# Nanobody edits against a UPF0033 domain protein

The target was a UPF0033 domain-containing protein from Candidatus Glassbacteria. Its site comprised a loop rich in small residues and an adjoining helical face carrying both hydrophobic and charged side chains. All structures and binding outcomes described here were computed, not measured.

Target sequence: MPDKHFIDLVGTACPMNFVRIKIALDKLGPGASLEVRLDGRGAAEEVTRSLEDQGYRVSRIREEMGAAEITVVKY

Starting nanobody: QVQLQESGGGLVQAGGSLRLSCAASGNTISNWAAGWYRQAPGKEREFVAGIDGSDTVYADSVKGRFTISRDNAKNTVYLQMNSLKPEDTAVYYCAAGPLGSSRAYWGQGTQVTVSS

In silico complex, binder last:
Amino acid sequence: MPDKHFIDLVGTACPMNFVRIKIALDKLGPGASLEVRLDGRGAAEEVTRSLEDQGYRVSRIREEMGAAEITVVKY
Amino acid sequence: QVQLQESGGGLVQAGGSLRLSCAASGNTISNWAAGWYRQAPGKEREFVAGIDGSDTVYADSVKGRFTISRDNAKNTVYLQMNSLKPEDTAVYYCAAGPLGSSRAYWGQGTQVTVSS
């Protein structure tokens, strides 16, 4: 059963938000997902590019009142 | 205003080692997250290594060869690069920022050139 985890990085600038996401992902097992809340679509798109460059899959970008959420799956 | 200054780059033969330093001035960065990024000619800047507290992370391409560390007494972040390959040739940039801050700081970059 996949584990589901969450990190809230509203207020944390790129590229430090990516460093913290990568640390969180390294602590998870294969198949786990991490939900990440970020400072909006721009930050979410930048983080997504960086994650995909590192071989992660990002399955969703959603916006909520000045924030954006993405789901990252560790394979 | 915080400034980050990289040093330690240079020309090295494949298989060699270099240690990069990122010295901070204007504030103490001991509680900050920090990272190293690199950019080869014609390519986008890519993540190399990051550190936050006692946690370290690496790009797959450098795991086992590079080590990020910090010395809080010297207000400095390091990247030890061993077993260097021509593919590691790039300008290396240090970045750091306090937790929960919308501010991030970058150094000016230091060139690393690995000859075959």

Numbering runs sequentially along each chain rather than following an antibody scheme. Every edit was made in the binder, and each mutant was built from and compared with the reference, the best design up to that point.

## CDR3 and the flanks of the site

With Ala34 to Phe, Tyr58 to Ser and Gly100 to Leu, predicted binding paralleled the reference, which was retained. All three positions only grazed the target before and after. Binder Lys63 exchanged its proximity to the like-charged target Lys22 for a salt bridge with target Asp26, and binder Leu99 gained a hydrogen bond to the target Thr12 backbone, without evident net benefit.

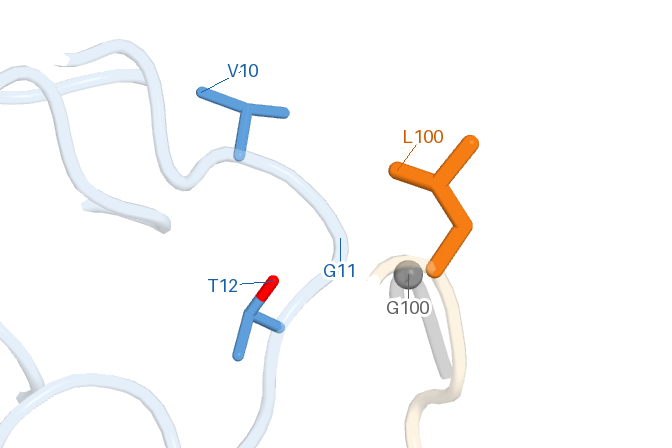
Gly100 to Leu beside target Val10, Gly11 and Thr12, with the old side chain gray, the new one orange and target residues blue. In every panel, a dashed line is a polar contact in that particular model; the text goes by what most predictions agree on, which may be fewer bonds.

For the mutant combining Tyr58 to Gln and Ala104 to Phe, the predicted strength of binding shrank. Phe104 packed against target Ala13, Cys14 and Pro15, which alanine had only brushed, while position 58 stayed peripheral. The added packing did not explain the decline, and both edits were dropped.

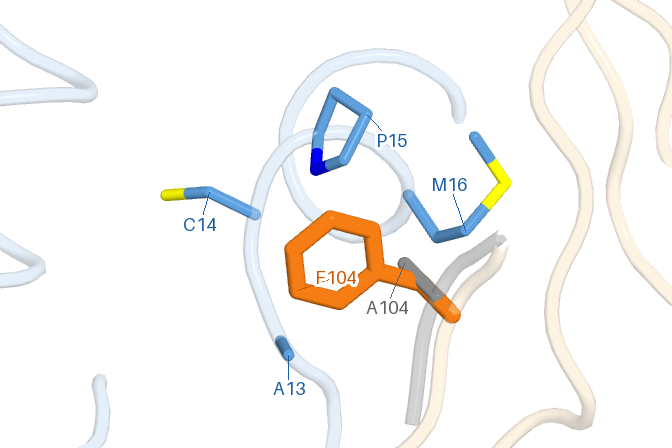
Ala104 to Phe near target Ala13, Cys14 and Pro15.

Gly97 to Asp and Ser102 to Arg placed the next mutant above the reference in modelled binding, and it became the new reference. Ser102 had made a backbone hydrogen bond with target Gly11; Arg102 bonded to the Ala13 backbone instead and packed on Gly11 and Thr12. Binder Ser101 lost its backbone bonds to this loop, and position 97 remained marginal. The longer side chain at 102 may have helped by covering more of the loop.

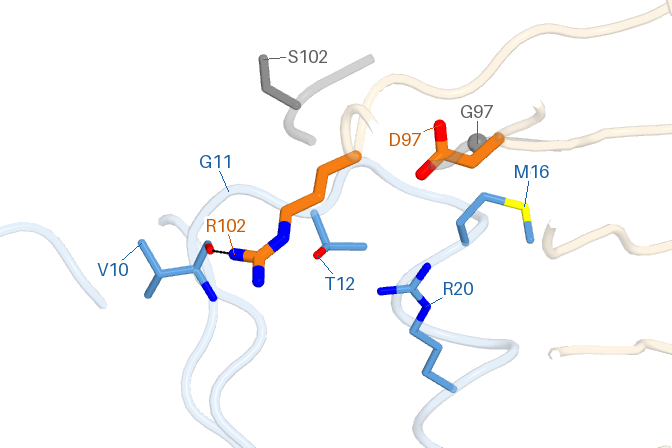
Ser102 to Arg and Gly97 to Asp near target Gly11, Thr12 and Met16, with the old binder laid onto the new pose.

## CDR1 and CDR2 against the helix

With Ala33 to Ile and Arg103 to Lys, predicted binding outperformed the reference, and both edits were carried forward. In CDR1, Ala33 had scarcely reached target Met16, whereas Ile33 packed on Met16, Val19 and Arg20. Lys103 only brushed target Ala13, and binder Arg102 lost its packing on Thr12. A branched hydrophobic side chain filling space against the helix was the likelier source of the gain.

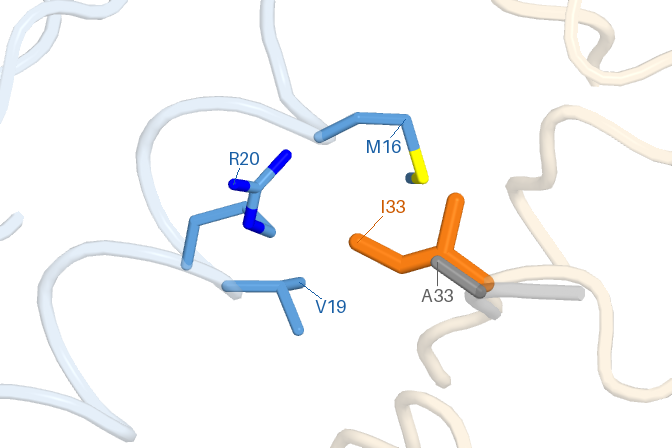
Ala33 to Ile beside target Met16, Val19 and Arg20.

For Ala34 to Ser with Gly50 to Ile, expected binding fell sharply, and the mutant was discarded. No reliable pose emerged. Both original residues lay just within reach of target Val19, so isoleucine may have needed room that glycine had left free.

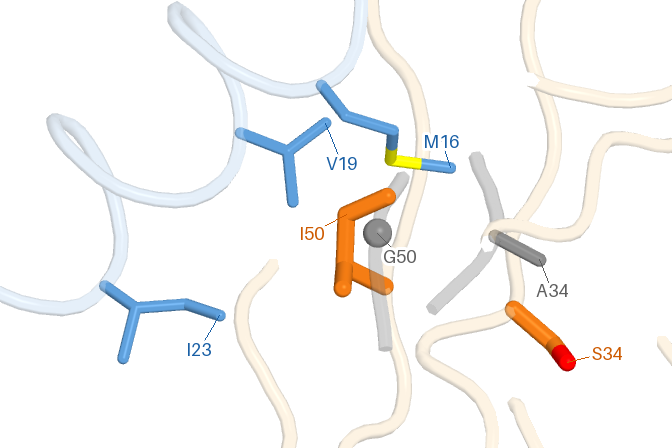
Gly50 to Ile and Ala34 to Ser near target Met16, Val19 and Ile23.

Asp55 to Leu and Ala59 to Ile ranked below the reference in modelled binding and were not kept. Leu55 preserved the packing on target Ile23 but could not form aspartate's salt bridge with target Lys27, a plausible cause of the loss. Position 59 remained at the fringe of target Gln54.

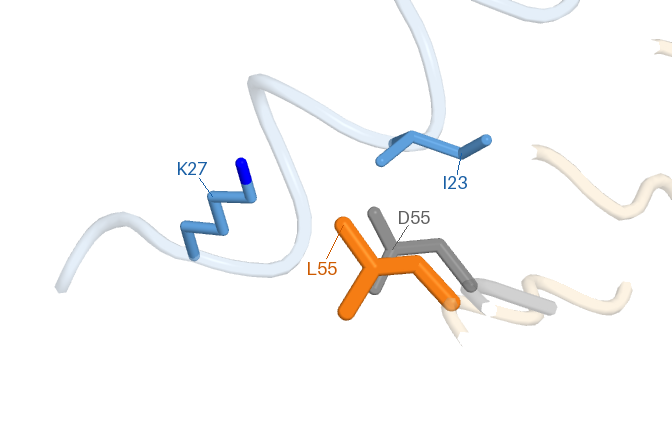
Asp55 to Leu beside target Ile23 and Lys27.

With Ala34 to Met, Asp55 to Trp and Val57 to Tyr, predicted binding fell far short of the reference, which stayed in place. The binder could not be positioned with confidence. The edits removed the charge facing target Lys27 and put a large ring where compact Val57 had fitted against target Lys22, Ile23 and Asp26; either could have disrupted the fit.

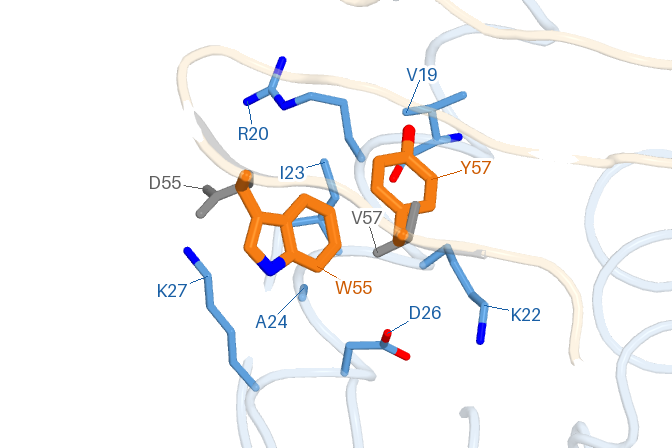
Val57 to Tyr and Asp55 to Trp near target Lys22, Ile23, Asp26 and Lys27, with the mutant laid onto the earlier pose.

For Asp52 to Tyr with Asp55 to Tyr, computed binding weakened greatly, leaving the reference unchanged. No dependable complex was obtained. The aspartates had paired with target Arg20 and Lys27 respectively, and neutral tyrosines could replace neither salt bridge, suggesting that this basic face favored acidic partners.

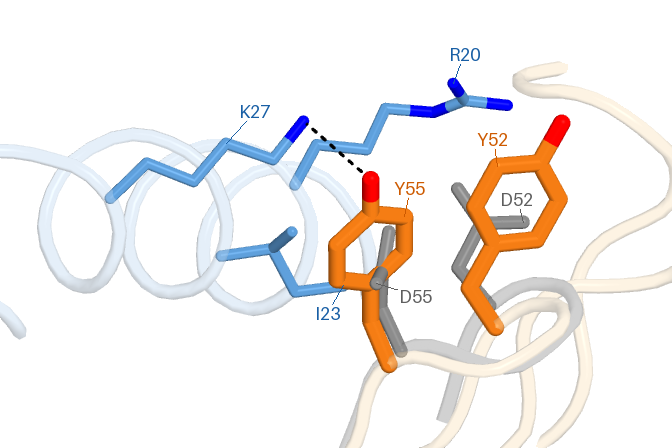
Asp52 to Tyr and Asp55 to Tyr near target Arg20, Ile23 and Lys27.

Gly50 to Ala, Val57 to Asp and Arg102 to Met stood far below the reference in modelled binding and were rejected. The pose was again uncertain. Asp57 would have brought a negative charge near target Ile23 and Asp26, while Met102 lacked the polar tip of arginine, which had donated a hydrogen bond to the target Val10 backbone. These effects could not be separated from the added methyl group at 50.

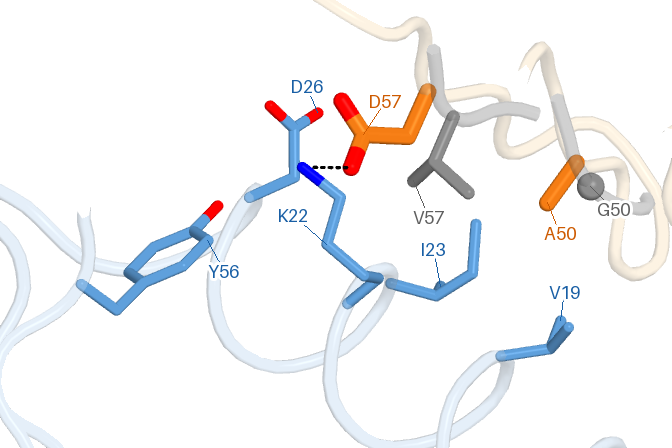
Val57 to Asp and Gly50 to Ala near target Val19, Lys22, Ile23 and Asp26.

## CDR3 along the target loop

With Thr28 to Ser, Asp97 back to Gly and Pro98 to Glu, predicted binding surpassed the reference, and this mutant replaced it. Ser28 made no steady contact, and Gly97 and Glu98 only skimmed the target. The changes appeared nearby: binder Leu99 packed on target Arg20, Gly100 hydrogen-bonded to Thr12, and Ser101 regained its backbone bond with Gly11, although Arg102 lost its bond with Ala13. Restoring glycine and removing proline may have freed CDR3 to settle along the loop.

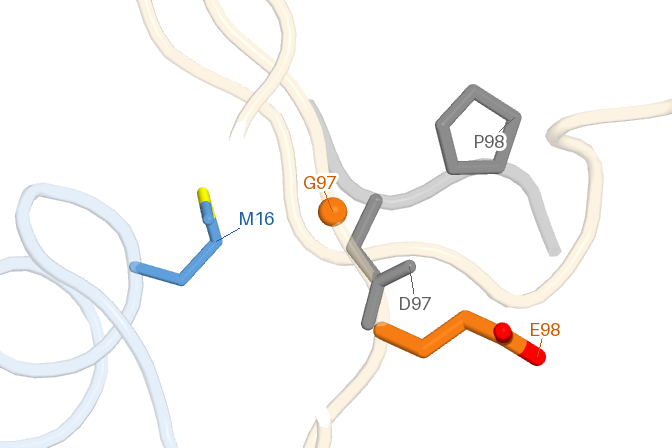
Asp97 to Gly and Pro98 to Glu near target Met16.

For Gly97 to Pro with Leu99 to Ile, the expected strength of binding dropped steeply, and neither edit was retained. Pro97 packed on target Met16, but Ile99 lost leucine's contact with target Arg20, and binder Gly100 and Ser101 lost their hydrogen bonds to the loop. Proline and the β-branched isoleucine both restrict the backbone and may have bent CDR3 out of register.

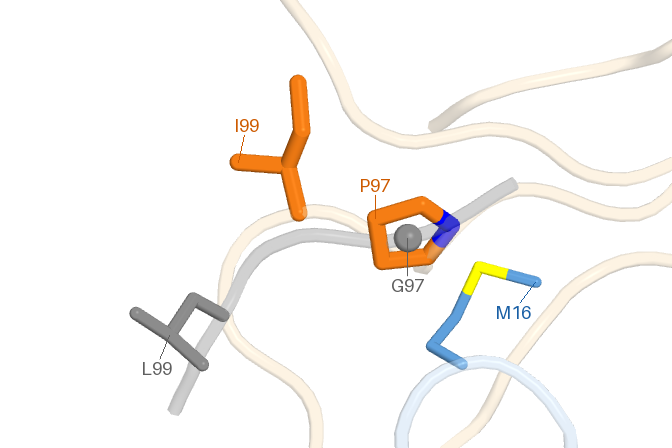
Leu99 to Ile and Gly97 to Pro near target Met16, with the old binder laid onto the new pose.

Gly97 to Glu and Arg102 to Gln ranked far beneath the reference in modelled binding and were set aside. Glu97 gained packing on target Thr12, Ala13 and Met16 and a hydrogen bond to the Ala13 backbone. However, neutral Gln102 lost the salt bridge that Arg102 by then formed with target Asp39. Binder Ala95 also left target Pro15, and Gly100 and Ser101 each lost a hydrogen bond. The new contacts apparently did not compensate.

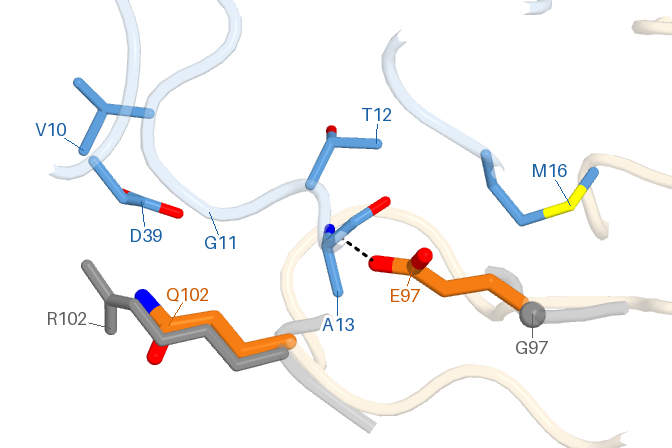
Arg102 to Gln and Gly97 to Glu near target Gly11, Ala13, Met16 and Asp39.

## The junction of loop and helix

With Ile33 to Trp and Gly100 to Phe, predicted binding greatly underperformed the reference, which was kept. No trustworthy pose was found. Tryptophan may have been too large for the space isoleucine filled against target Met16, Val19 and Arg20. Phe100 might also have disturbed the backbone bond to target Thr12, although leucine had been tolerated there in an earlier combination.

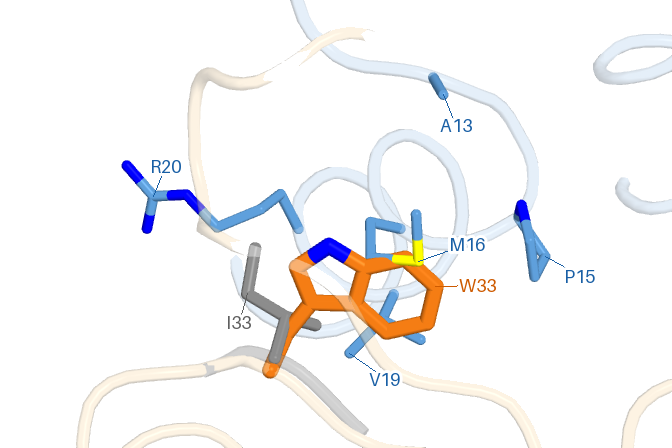
Ile33 to Trp near target Met16, Val19 and Arg20, with the mutant laid onto the earlier pose.

For Gly50 to Arg with Ser101 to Gly, computed binding declined severely, and the edits were abandoned. The complex could not be modelled reliably. Arginine would have put a long, charged side chain beside hydrophobic target Val19, and glycine may have loosened the backbone that paired with target Gly11 and Ala13.

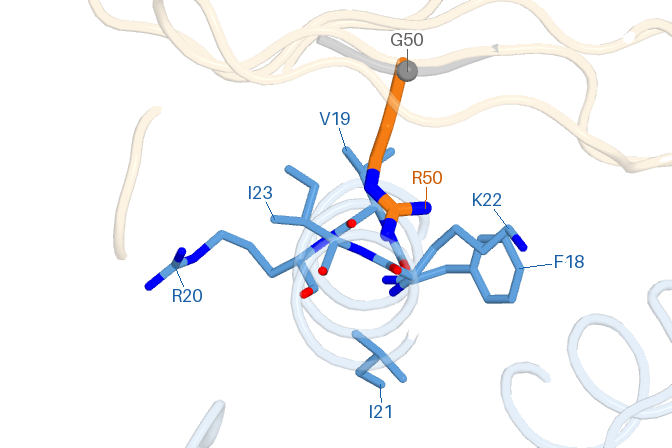
Gly50 to Arg near target Phe18, Val19 and Lys22, with the mutant laid onto the earlier pose.

Reverting Ile33 to Ala and Arg102 to Ser left modelled binding far below the reference, so both larger residues stayed. Ala33 only grazed target Met16. Ser102 kept the backbone bond with target Gly11 but lost the packing and the Asp39 salt bridge. This supported the value of the pair without apportioning it between them.

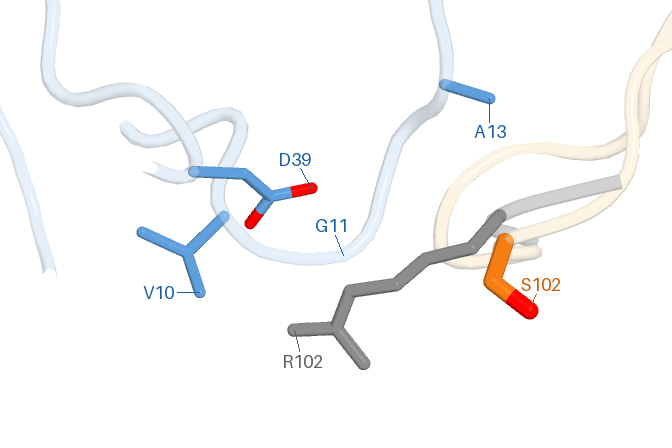
Arg102 to Ser near target Val10, Gly11 and Asp39.

With Gly50 to Pro and Ser101 to Arg, predicted binding trailed the reference by a wide margin, and the mutant was rejected. Arg101 kept both backbone bonds to the loop, and Pro50 packed on target Val19, but binder Phe47 lost contact with target Lys22 and Val57 with Asp26. Filling position 50 may have pushed the helix away.

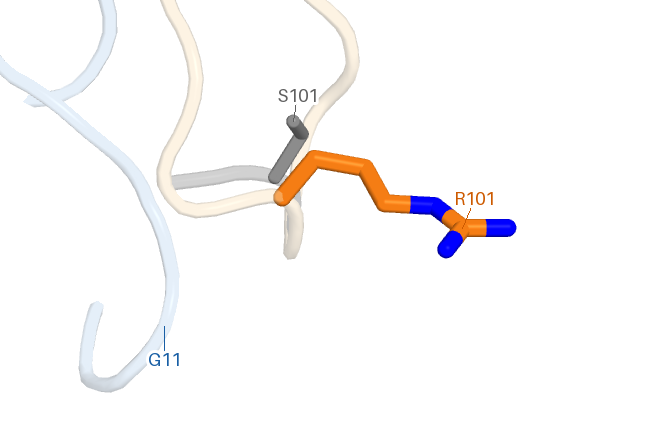
Ser101 to Arg beside target Gly11.

For Ala95 to Glu with Gly97 to Ile, expected binding shrank drastically, and the reference stood. The pose could not be established. Ala95 had packed on target Pro15, so glutamate would probably have buried an unpaired charge, while Ile97 may have constrained CDR3.

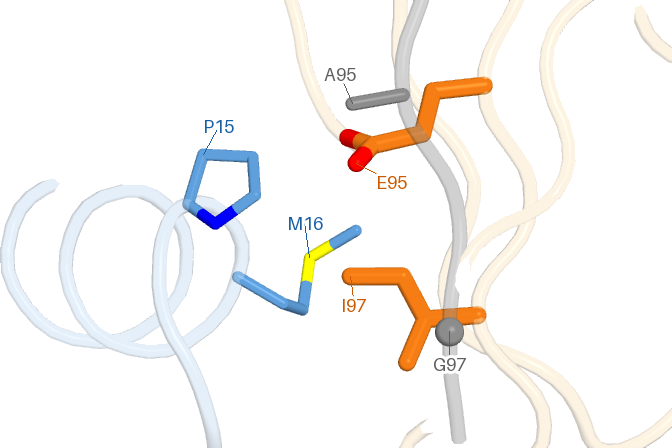
Ala95 to Glu and Gly97 to Ile near target Pro15 and Met16.

## The complete interface

The best design overall carried Thr28 to Ser, Ala33 to Ile, Pro98 to Glu, Ser102 to Arg and Arg103 to Lys. Its predicted binding was far better than that of the starting nanobody, and its interface was modelled with confidence.

Final nanobody: QVQLQESGGGLVQAGGSLRLSCAASGNSISNWIAGWYRQAPGKEREFVAGIDGSDTVYADSVKGRFTISRDNAKNTVYLQMNSLKPEDTAVYYCAAGELGSRKAYWGQGTQVTVSS

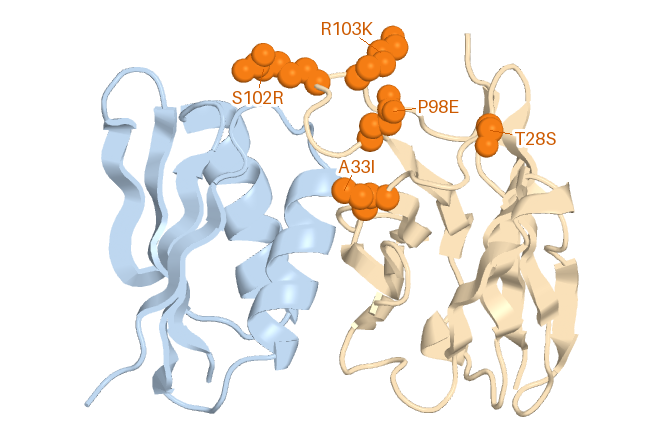
The final complex, with the target pale blue, the binder pale orange and side chains that differ from the start as orange spheres.

Against the helix, the predictions favored mid-sized hydrophobic binder residues: Ile33 on target Met16, Val19 and Arg20, Val57 on Ile23, and Leu99 on Arg20. They also favored complementary charges, with binder Asp52 opposite target Arg20, Asp55 opposite Lys27 and Arg102 opposite Asp39. Along the target loop, they favored backbone hydrogen bonds from binder positions 100 to 102, with glycine at 97. Binder Tyr37, Ala95 and Trp106 enclosed target Pro15, Phe47 covered Phe18 and Lys22, and Glu44 paired with Arg49, although of these only Ala95 was varied.

Because edits always came in combination, preferences at single positions remained inferences. The predictions disfavored any side chain tried at binder position 50, large rings at 33, 52, 55 and 57, a charge at 95, removal of the salt bridges, and added packing that came at the expense of the CDR3 backbone's hold on the target loop.